Mutations in a minibinder against a bacterial four helix bundle protein

The target was a bacterial four helix bundle protein, with the sequence: MITSFKYLKVWERADQLAHKIFDMTEAFPKVYLYDLVSQLRRAALSIPTNIAEGCASVHSSEFLQFLNIARRSLSETQYLVGFAFRRQLIQQAELLELESLFIEISKMLNSLMASIRRKKRPLSSLPLTTQHLTLPPG

The starting minibinder had the sequence: DEVTKEDIQLVRSLVLFIFAERAKGEPPSPEEKKAIKELKKLIKKYAKSKDEDFREQAAFLAFILKQMGYKSDDE

Co-folded model of the target and the binder:
């Protein structure tokens, strides 16, 4: 139940981020089209795509693999956005807005992955009382 | 009766199609509604599986569809 709420929310935020990246990069000079813009859009779109694909995973290990790809794509997007900022292709206000989304999505992905990892242990080996007291590490 | 590899592949295709349609932000198309109905049939098959992984996946997918606004009885 908690995992399902977190899952849909992180997908929605990742989709929002991908749309912002596509909109933002439309204003970039066309000289960047085949290098920076292409890489940034690919990385950004990979985040919600892999989260969505994880939804169809039958096994937790497969689900975690897709979420890890999404997390790595988020890191790549974050690096490329920072590069775009240093090249003066976006303003500080745009960077701060995107950084807020990066942080939120990163926290939600880590929390979701931690929840899934806890479920991988057999239930017979975990006392039920300890499951509700555990907060995922940051 | 038993969940097949073809069932798993179909679930994946339907999920990706539904998420792509949802990302458009438009009301559900007739094609999306058909995909939801087909996915619900597969969810019911997963729910009857002796393998707990499929039963857990059925509950997860059913909840996701409900959160997206696709009620179990609304088709």
């Amino acid at each position: 139940m908690i995992t399902s709420f977190k899952y849909l929310k992180v997908w929605e935020r990742a989709d929002q981020l991908a749309h912002k990246i596509f909109d933002m990069t439309e204003a970039f000079p066309k000289v960047y089209l085949y290098d920076l813009v292409s890489q940034l859009r690919r990385a950004a779109l990979s985040i919600p795509t892999n989260i969505a694909e994880g939804c169809a995973s039958v096994h937790s290990s497969e689900f975690l693999q897709f979420l890890n790809i999404a997390r790595r794509s988020l890191s790549e997007t974050q690096y490329l956005v920072g590069f775009a900022f240093r090249r003066q292709l976006i303003q500080q206000a745009e960077l701060l807005e995107l950084e807020s989304l990066f942080i939120e999505i990163s926290k939600m992905l880590n929390s979701l992955m931690a929840s899934i990892r806890r479920k991988k242990r057999p239930l017979s080996s975990l006392p039920l009382t300890t499951q509700h007291l555990t907060l995922p590490p940051g | 009766d038993e969940v097949t590899k073809e069932d798993i592949q179909l679930v994946r295709s339907l999920v990706l199609f539904i998420f792509a349609e949802r990302a458009k932000g438009e009301p559900p198309s007739p094609e999306e509604k058909k995909a939801i109905k087909e996915l619900k049939k597969l969810i019911k098959k997963y729910a009857k599986s002796k393998d707990e992984d499929f039963r857990e996946q059925a509950a997860f997918l059913a909840f996701i569809l409900k959160q997206m606004g696709y009620k179990s009885d609304d088709e």

All structures and effects described here were computed, from predictions assessed at the binding interface, rather than measured.

(1) Arg12Tyr+Phe19Gly had a large negative predicted effect relative to the starting design, which was the initial baseline. In the binder's first helix, Arg12 had lain against target Ala56 and formed a salt bridge with Glu62, while Phe19 had rested on target Tyr7, Trp11, Ala52 and Cys55. The variant could not be placed reliably on the target. Losing either the positive charge or the aromatic ring could have been responsible.

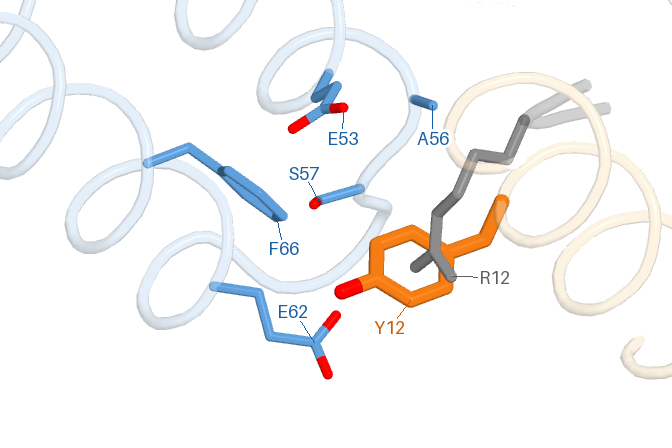
Arg12Tyr near target Glu53, Ala56 and Glu62, with the old side chain in gray, the new one in orange and target residues in blue. Here and below, any dashes link polar atoms that lie close in one sampled model; the text counts only contacts that most of the models share.

(2) Phe19Asn+Gln57Arg gave a poorer predicted binder. Asparagine put a small polar group where the ring had covered a largely nonpolar patch. In the binder's third helix, Gln57 had hydrogen-bonded to the backbone of target Cys55 and Ser57, and arginine added length and charge there. The binding geometry became uncertain, and the two contributions could not be separated.

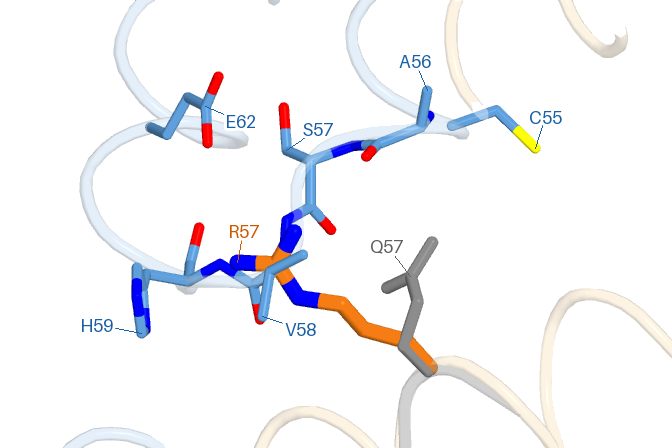
Gln57Arg near target Cys55, Ser57 and Val58, with the variant overlaid on the earlier design's pose.

(3) For Phe60Met+Leu61Thr, the predicted effect was negative. Binder Phe60, in the third helix, had packed against target Ser4, Tyr7, Cys55 and Phe63, whereas its neighbour Leu61 had only grazed Cys55. No dependable pose emerged. Methionine may have covered this surface less well, or threonine, which is less suited to helices than leucine, may have unsettled the binder.

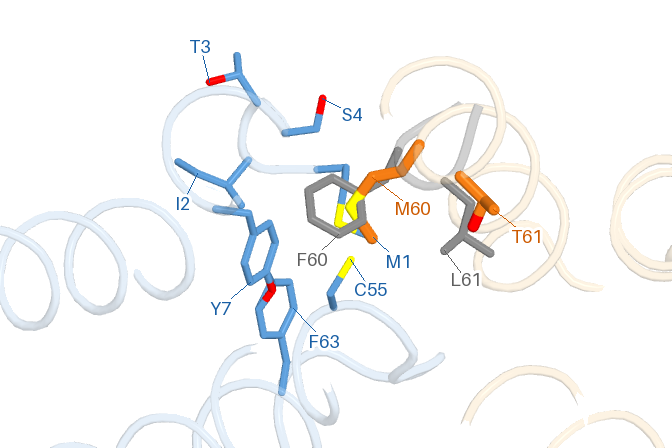
Phe60Met+Leu61Thr beside target Ser4, Tyr7, Cys55 and Phe63.

(4) Phe19Ile alone produced a much poorer predicted binder, with no trustworthy placement on the target. Isoleucine kept the position hydrophobic, so that property was evidently not enough. The flat ring of phenylalanine probably reached between target Trp11 and Ala52 in a way that a shorter, branched side chain could not.

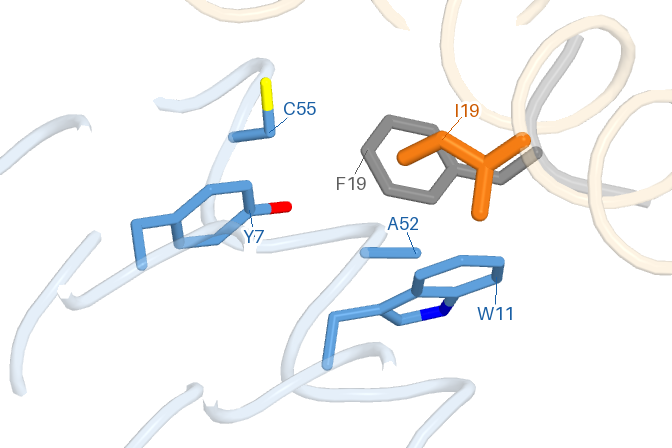
Phe19Ile among target Tyr7, Trp11, Ala52 and Cys55, with the variant superimposed on the earlier design's pose.

(5) The predicted effect of Arg12Leu was strongly negative. Leucine could in principle have packed against target Ala56, but it could not replace the salt bridge to Glu62, and the modelled complex became unreliable. With target Glu53 also nearby, the result suggested that this acidic region favored a long, positively charged side chain.

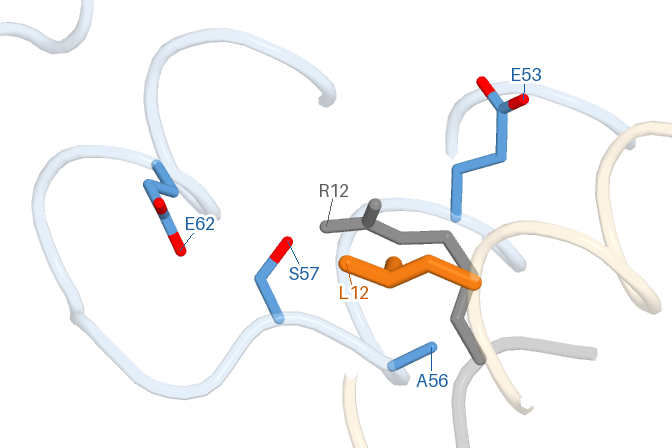
Arg12Leu beside target Glu53, Ala56, Ser57 and Glu62.

(6) With Phe60Val, the design became a far poorer predicted binder. No convincing pose was found, so the new contacts were unknown. Valine is short and branches close to the backbone, and it probably lacked the reach to meet target Tyr7, Cys55 and Phe63 as phenylalanine had.

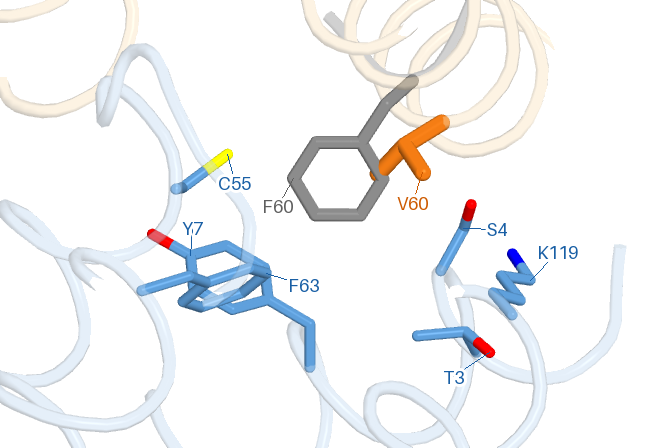
Phe60Val near target Ser4, Tyr7, Cys55 and Phe63.

(7) Arg12Gln+Leu61Phe had a negative predicted effect. Glutamine preserved hydrogen bonding ability at binder position 12, but not the charge that had paired with target Glu62. Phenylalanine added bulk at position 61, on the margin of the interface by target Cys55. The pose was uncertain, and although the outcome fitted a preference for arginine at 12, either mutation could have contributed.

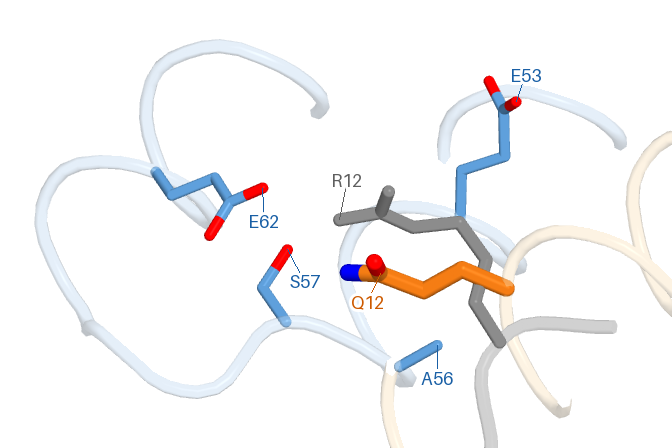
Arg12Gln near target Glu53, Ala56, Ser57 and Glu62.

(8) Leu61Glu made a much poorer predicted binder, which lacked a well-defined pose. The leucine's faint contact with target Cys55 did not explain so large a loss. One possibility was that Leu61 supported the binder's own hydrophobic packing, where a carboxylate would be costly to bury.

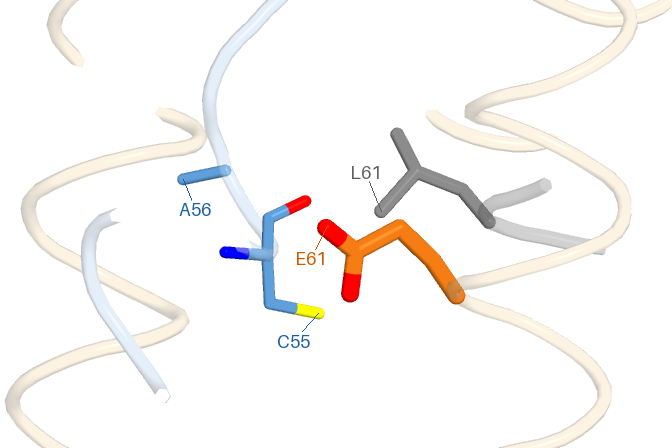
Leu61Glu beside target Cys55 and Ala56.

(9) Ile8Val+Leu61Trp was a poorer predicted binder than the baseline. The first mutation shortened a side chain in the binder's first helix that had leaned on target Val58, and the second placed a bulky indole near target Cys55. The complex could not be modelled with confidence. Thinner packing at one site and crowding at the other were both plausible causes.

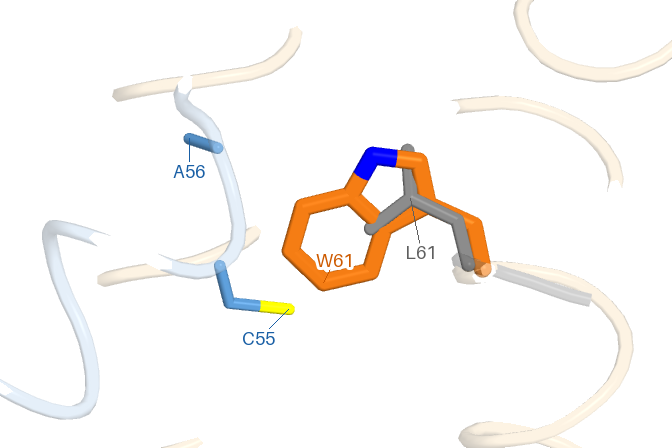
Leu61Trp near target Cys55 and Ala56, with the variant overlaid on the earlier design's pose.

(10) Gln57Ala had a positive predicted effect and became the baseline. The glutamine's hydrogen bonds to the backbone of target Cys55 and Ser57 disappeared, and alanine only brushed target Ser57 and Val58. Elsewhere, binder Val11 gained packing against target Ala56, while binder Phe63 lost its contact with target Phe5. The hydrogen bonds were thus dispensable, and a small, helix-favoring residue may have let the binder settle more comfortably against this stretch of the target.

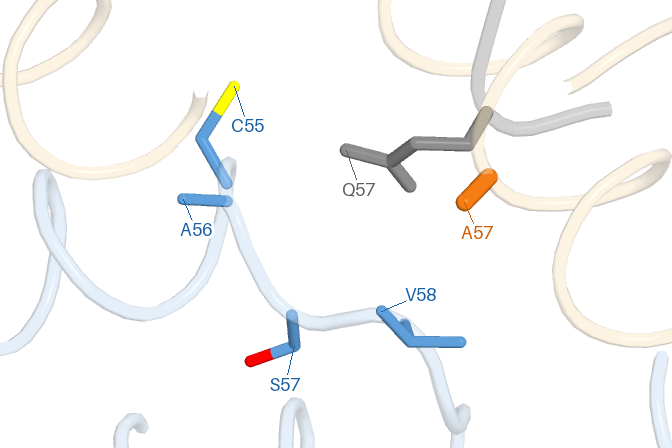
Gln57Ala beside target Cys55, Ala56, Ser57 and Val58.

(11) For Ala23Val+Glu56Ile, the predicted effect was large and negative. Ala23, in the loop after the binder's first helix, had packed against target Trp11, and Glu56, in the third helix, had made only marginal contact with target Lys120. The variant had no reliable pose. Valine's branching may have crowded the tryptophan or strained the loop, but isoleucine also removed a charge near the lysine, so the cause remained open.

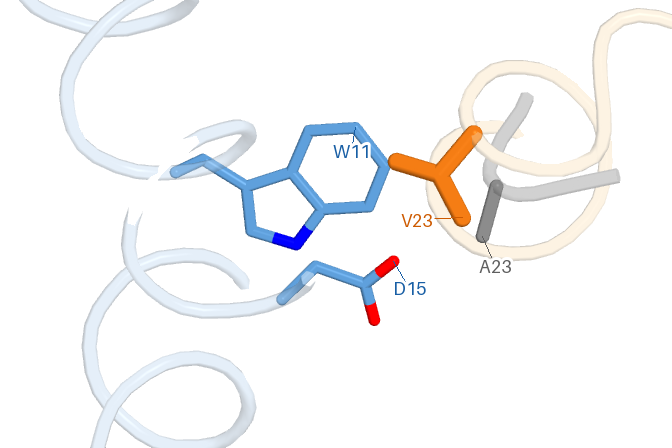
Ala23Val near target Trp11 and Asp15, with the variant superimposed on the earlier design's pose.

(12) Val15Pro+Gln67His yielded a far poorer predicted binder. Val15 had sat against target Cys55 and Ala56 from within the binder's first helix, while Gln67, in the third, had lightly touched target Phe5 and Leu8. No credible placement was obtained. Proline interrupts helical hydrogen bonding and may have distorted the helix carrying Arg12 and Phe19, although its effect was not isolated from that of the histidine.

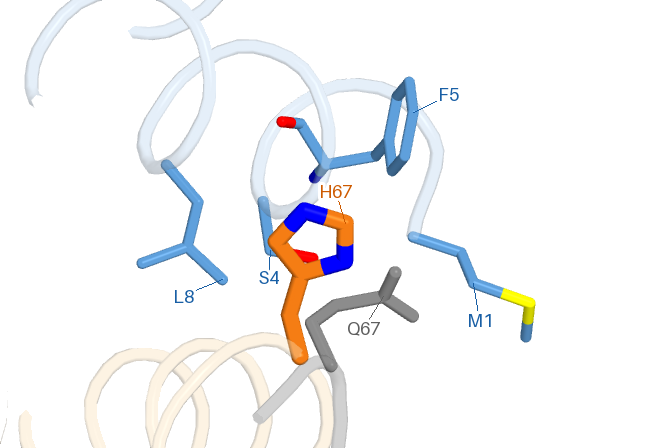
Gln67His near target Ser4, Phe5 and Leu8, with the variant overlaid on the earlier design's pose.

(13) Arg22Tyr gave a better predicted binder and was carried forward as the baseline. From the loop after the binder's first helix, arginine had packed against target Trp11. Tyrosine kept that contact and also reached target Leu8. A rigid aromatic ring probably suited these nonpolar side chains better than a flexible, charged one did.

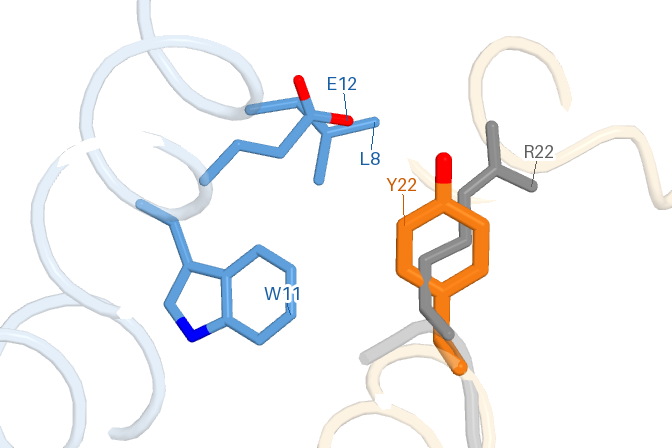
Arg22Tyr beside target Leu8, Trp11 and Glu12.

(14) The predicted effect of Phe63Glu was essentially neutral, and the baseline was kept. Binder Phe63, in the third helix, had been resting on target Ser4, and glutamate did the same. That contact with a small polar residue apparently did not require an aromatic ring.

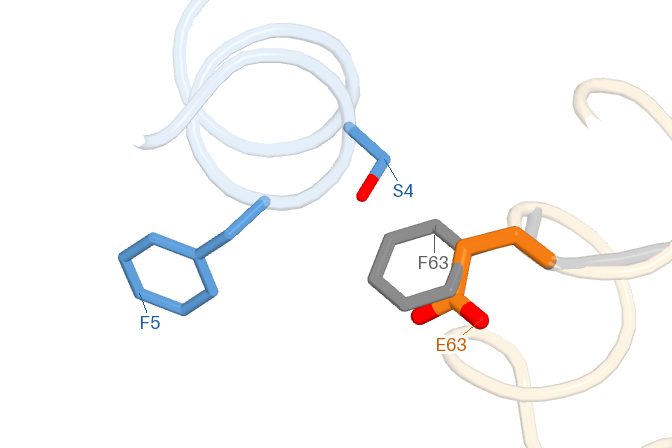
Phe63Glu in the binder, near target Ser4 and Phe5.

(15) Ala23Gly+Lys71Met had a positive predicted effect, and both mutations entered the baseline. Where alanine had packed against target Trp11, glycine merely skimmed Trp11 and Asp15. Position 71, in the binder's tail, had no persistent target contact as either lysine or methionine. The contacts did not account for the gain, which may have come from a freer loop at 23 or from an indirect effect at 71.

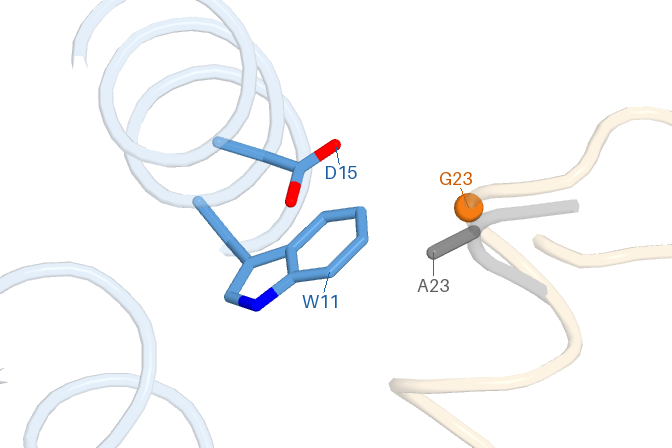
Ala23Gly beside target Trp11 and Asp15.

(16) Phe63Leu resulted in a much poorer predicted binder. In this baseline, binder Phe63 had packed against target Ser4 and Phe5, whereas leucine made only a glancing contact with Leu8. Binder Val15 and Ile64 both lost contact with target Cys55, and binder Phe19 with target Tyr7, although binder Arg12 regained a salt bridge to target Glu62. These scattered changes suggested that the whole binder had shifted. Since glutamate had been tolerated in the previous baseline, loss of the ring alone was an insufficient explanation.

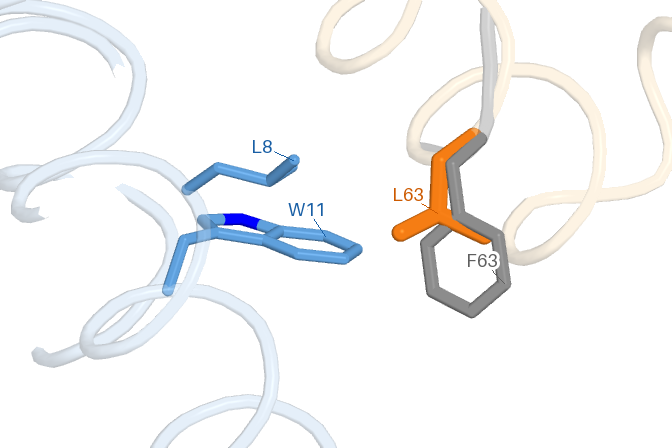
Phe63Leu near target Leu8 and Trp11, with the old binder superimposed on the new pose.

(17) Gly23Asp+Phe60Arg was a better predicted binder and became the baseline. Aspartate made no lasting target contact, giving up glycine's light touch on Trp11 and Asp15. Arginine lost the phenylalanine's contacts with target Ile2 and Ser4, but still packed against target Tyr7, Cys55 and Phe63 and added hydrogen bonds to the backbone of Cys55 and Ser57. Binder Asp53 gained contact with target Val58, while binder Val11, Val15 and Phe19 parted from target Ala56, Cys55 and Tyr7, respectively. Arginine's long stem and polar tip plausibly served both the nonpolar surface and the backbone groups that binder Gln57 had once engaged, though neither mutation was tested alone.

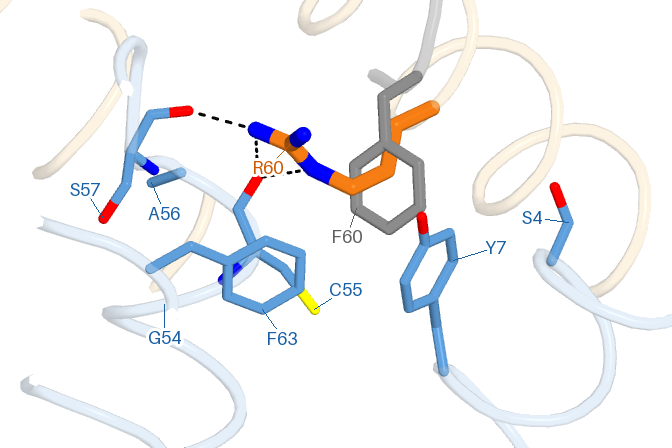
Phe60Arg among target Tyr7, Cys55, Ser57 and Phe63.

This last variant was the best overall. It differed from the start by Arg22Tyr+Ala23Asp+Gln57Ala+Phe60Arg+Lys71Met and was a far better predicted binder, with a confidently modelled interface. Its sequence was: DEVTKEDIQLVRSLVLFIFAEYDKGEPPSPEEKKAIKELKKLIKKYAKSKDEDFREAAARLAFILKQMGYMSDDE

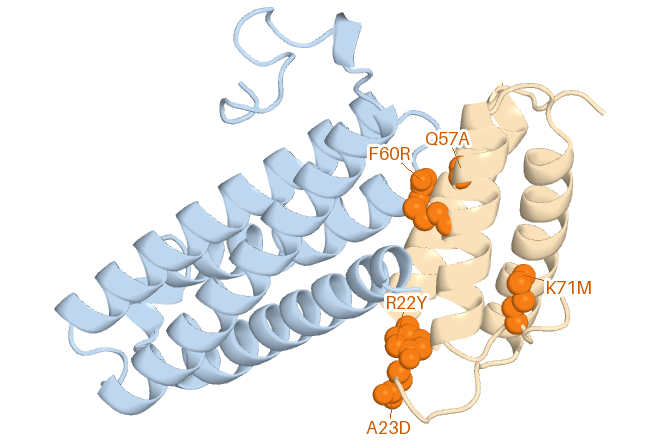
The whole final complex, with the target in pale blue, the binder in pale orange and the side chains that differ from the start as orange spheres.

Taken together, the predictions favored aromatic cover for target Trp11, from binder Phe19, which also met target Ala52 and Cys55, and from binder Tyr22. They favored arginine at binder position 12, facing the target's acidic residues; its partner was Glu62 at the start and Glu53 at the end. At position 60 they favored a large side chain able to reach target Tyr7, Cys55 and Phe63, with arginine also supplying backbone hydrogen bonds, alongside a small alanine at 57.

Supporting contacts, not tested individually, were mostly nonpolar. Binder Ile8, Tyr46 and Phe54 met target Val58, binder Val15 and Leu16 covered target Ala52, Glu53 and Ala56, and binder Ile64 and Met68 lay against target Tyr7, Cys55 and Leu8. Binder Asp53 hydrogen-bonded to target His59. Position 23 needed no direct contact.

The predictions disfavored an uncharged residue at binder position 12, a smaller nonaromatic one at 19, valine at 60 and leucine at 63. Proline at 15 and valine at 23 were suspect, though seen only in paired mutations. Leucine was best retained at 61, since every variant that replaced it was a poorer predicted binder despite its slight contact with the target.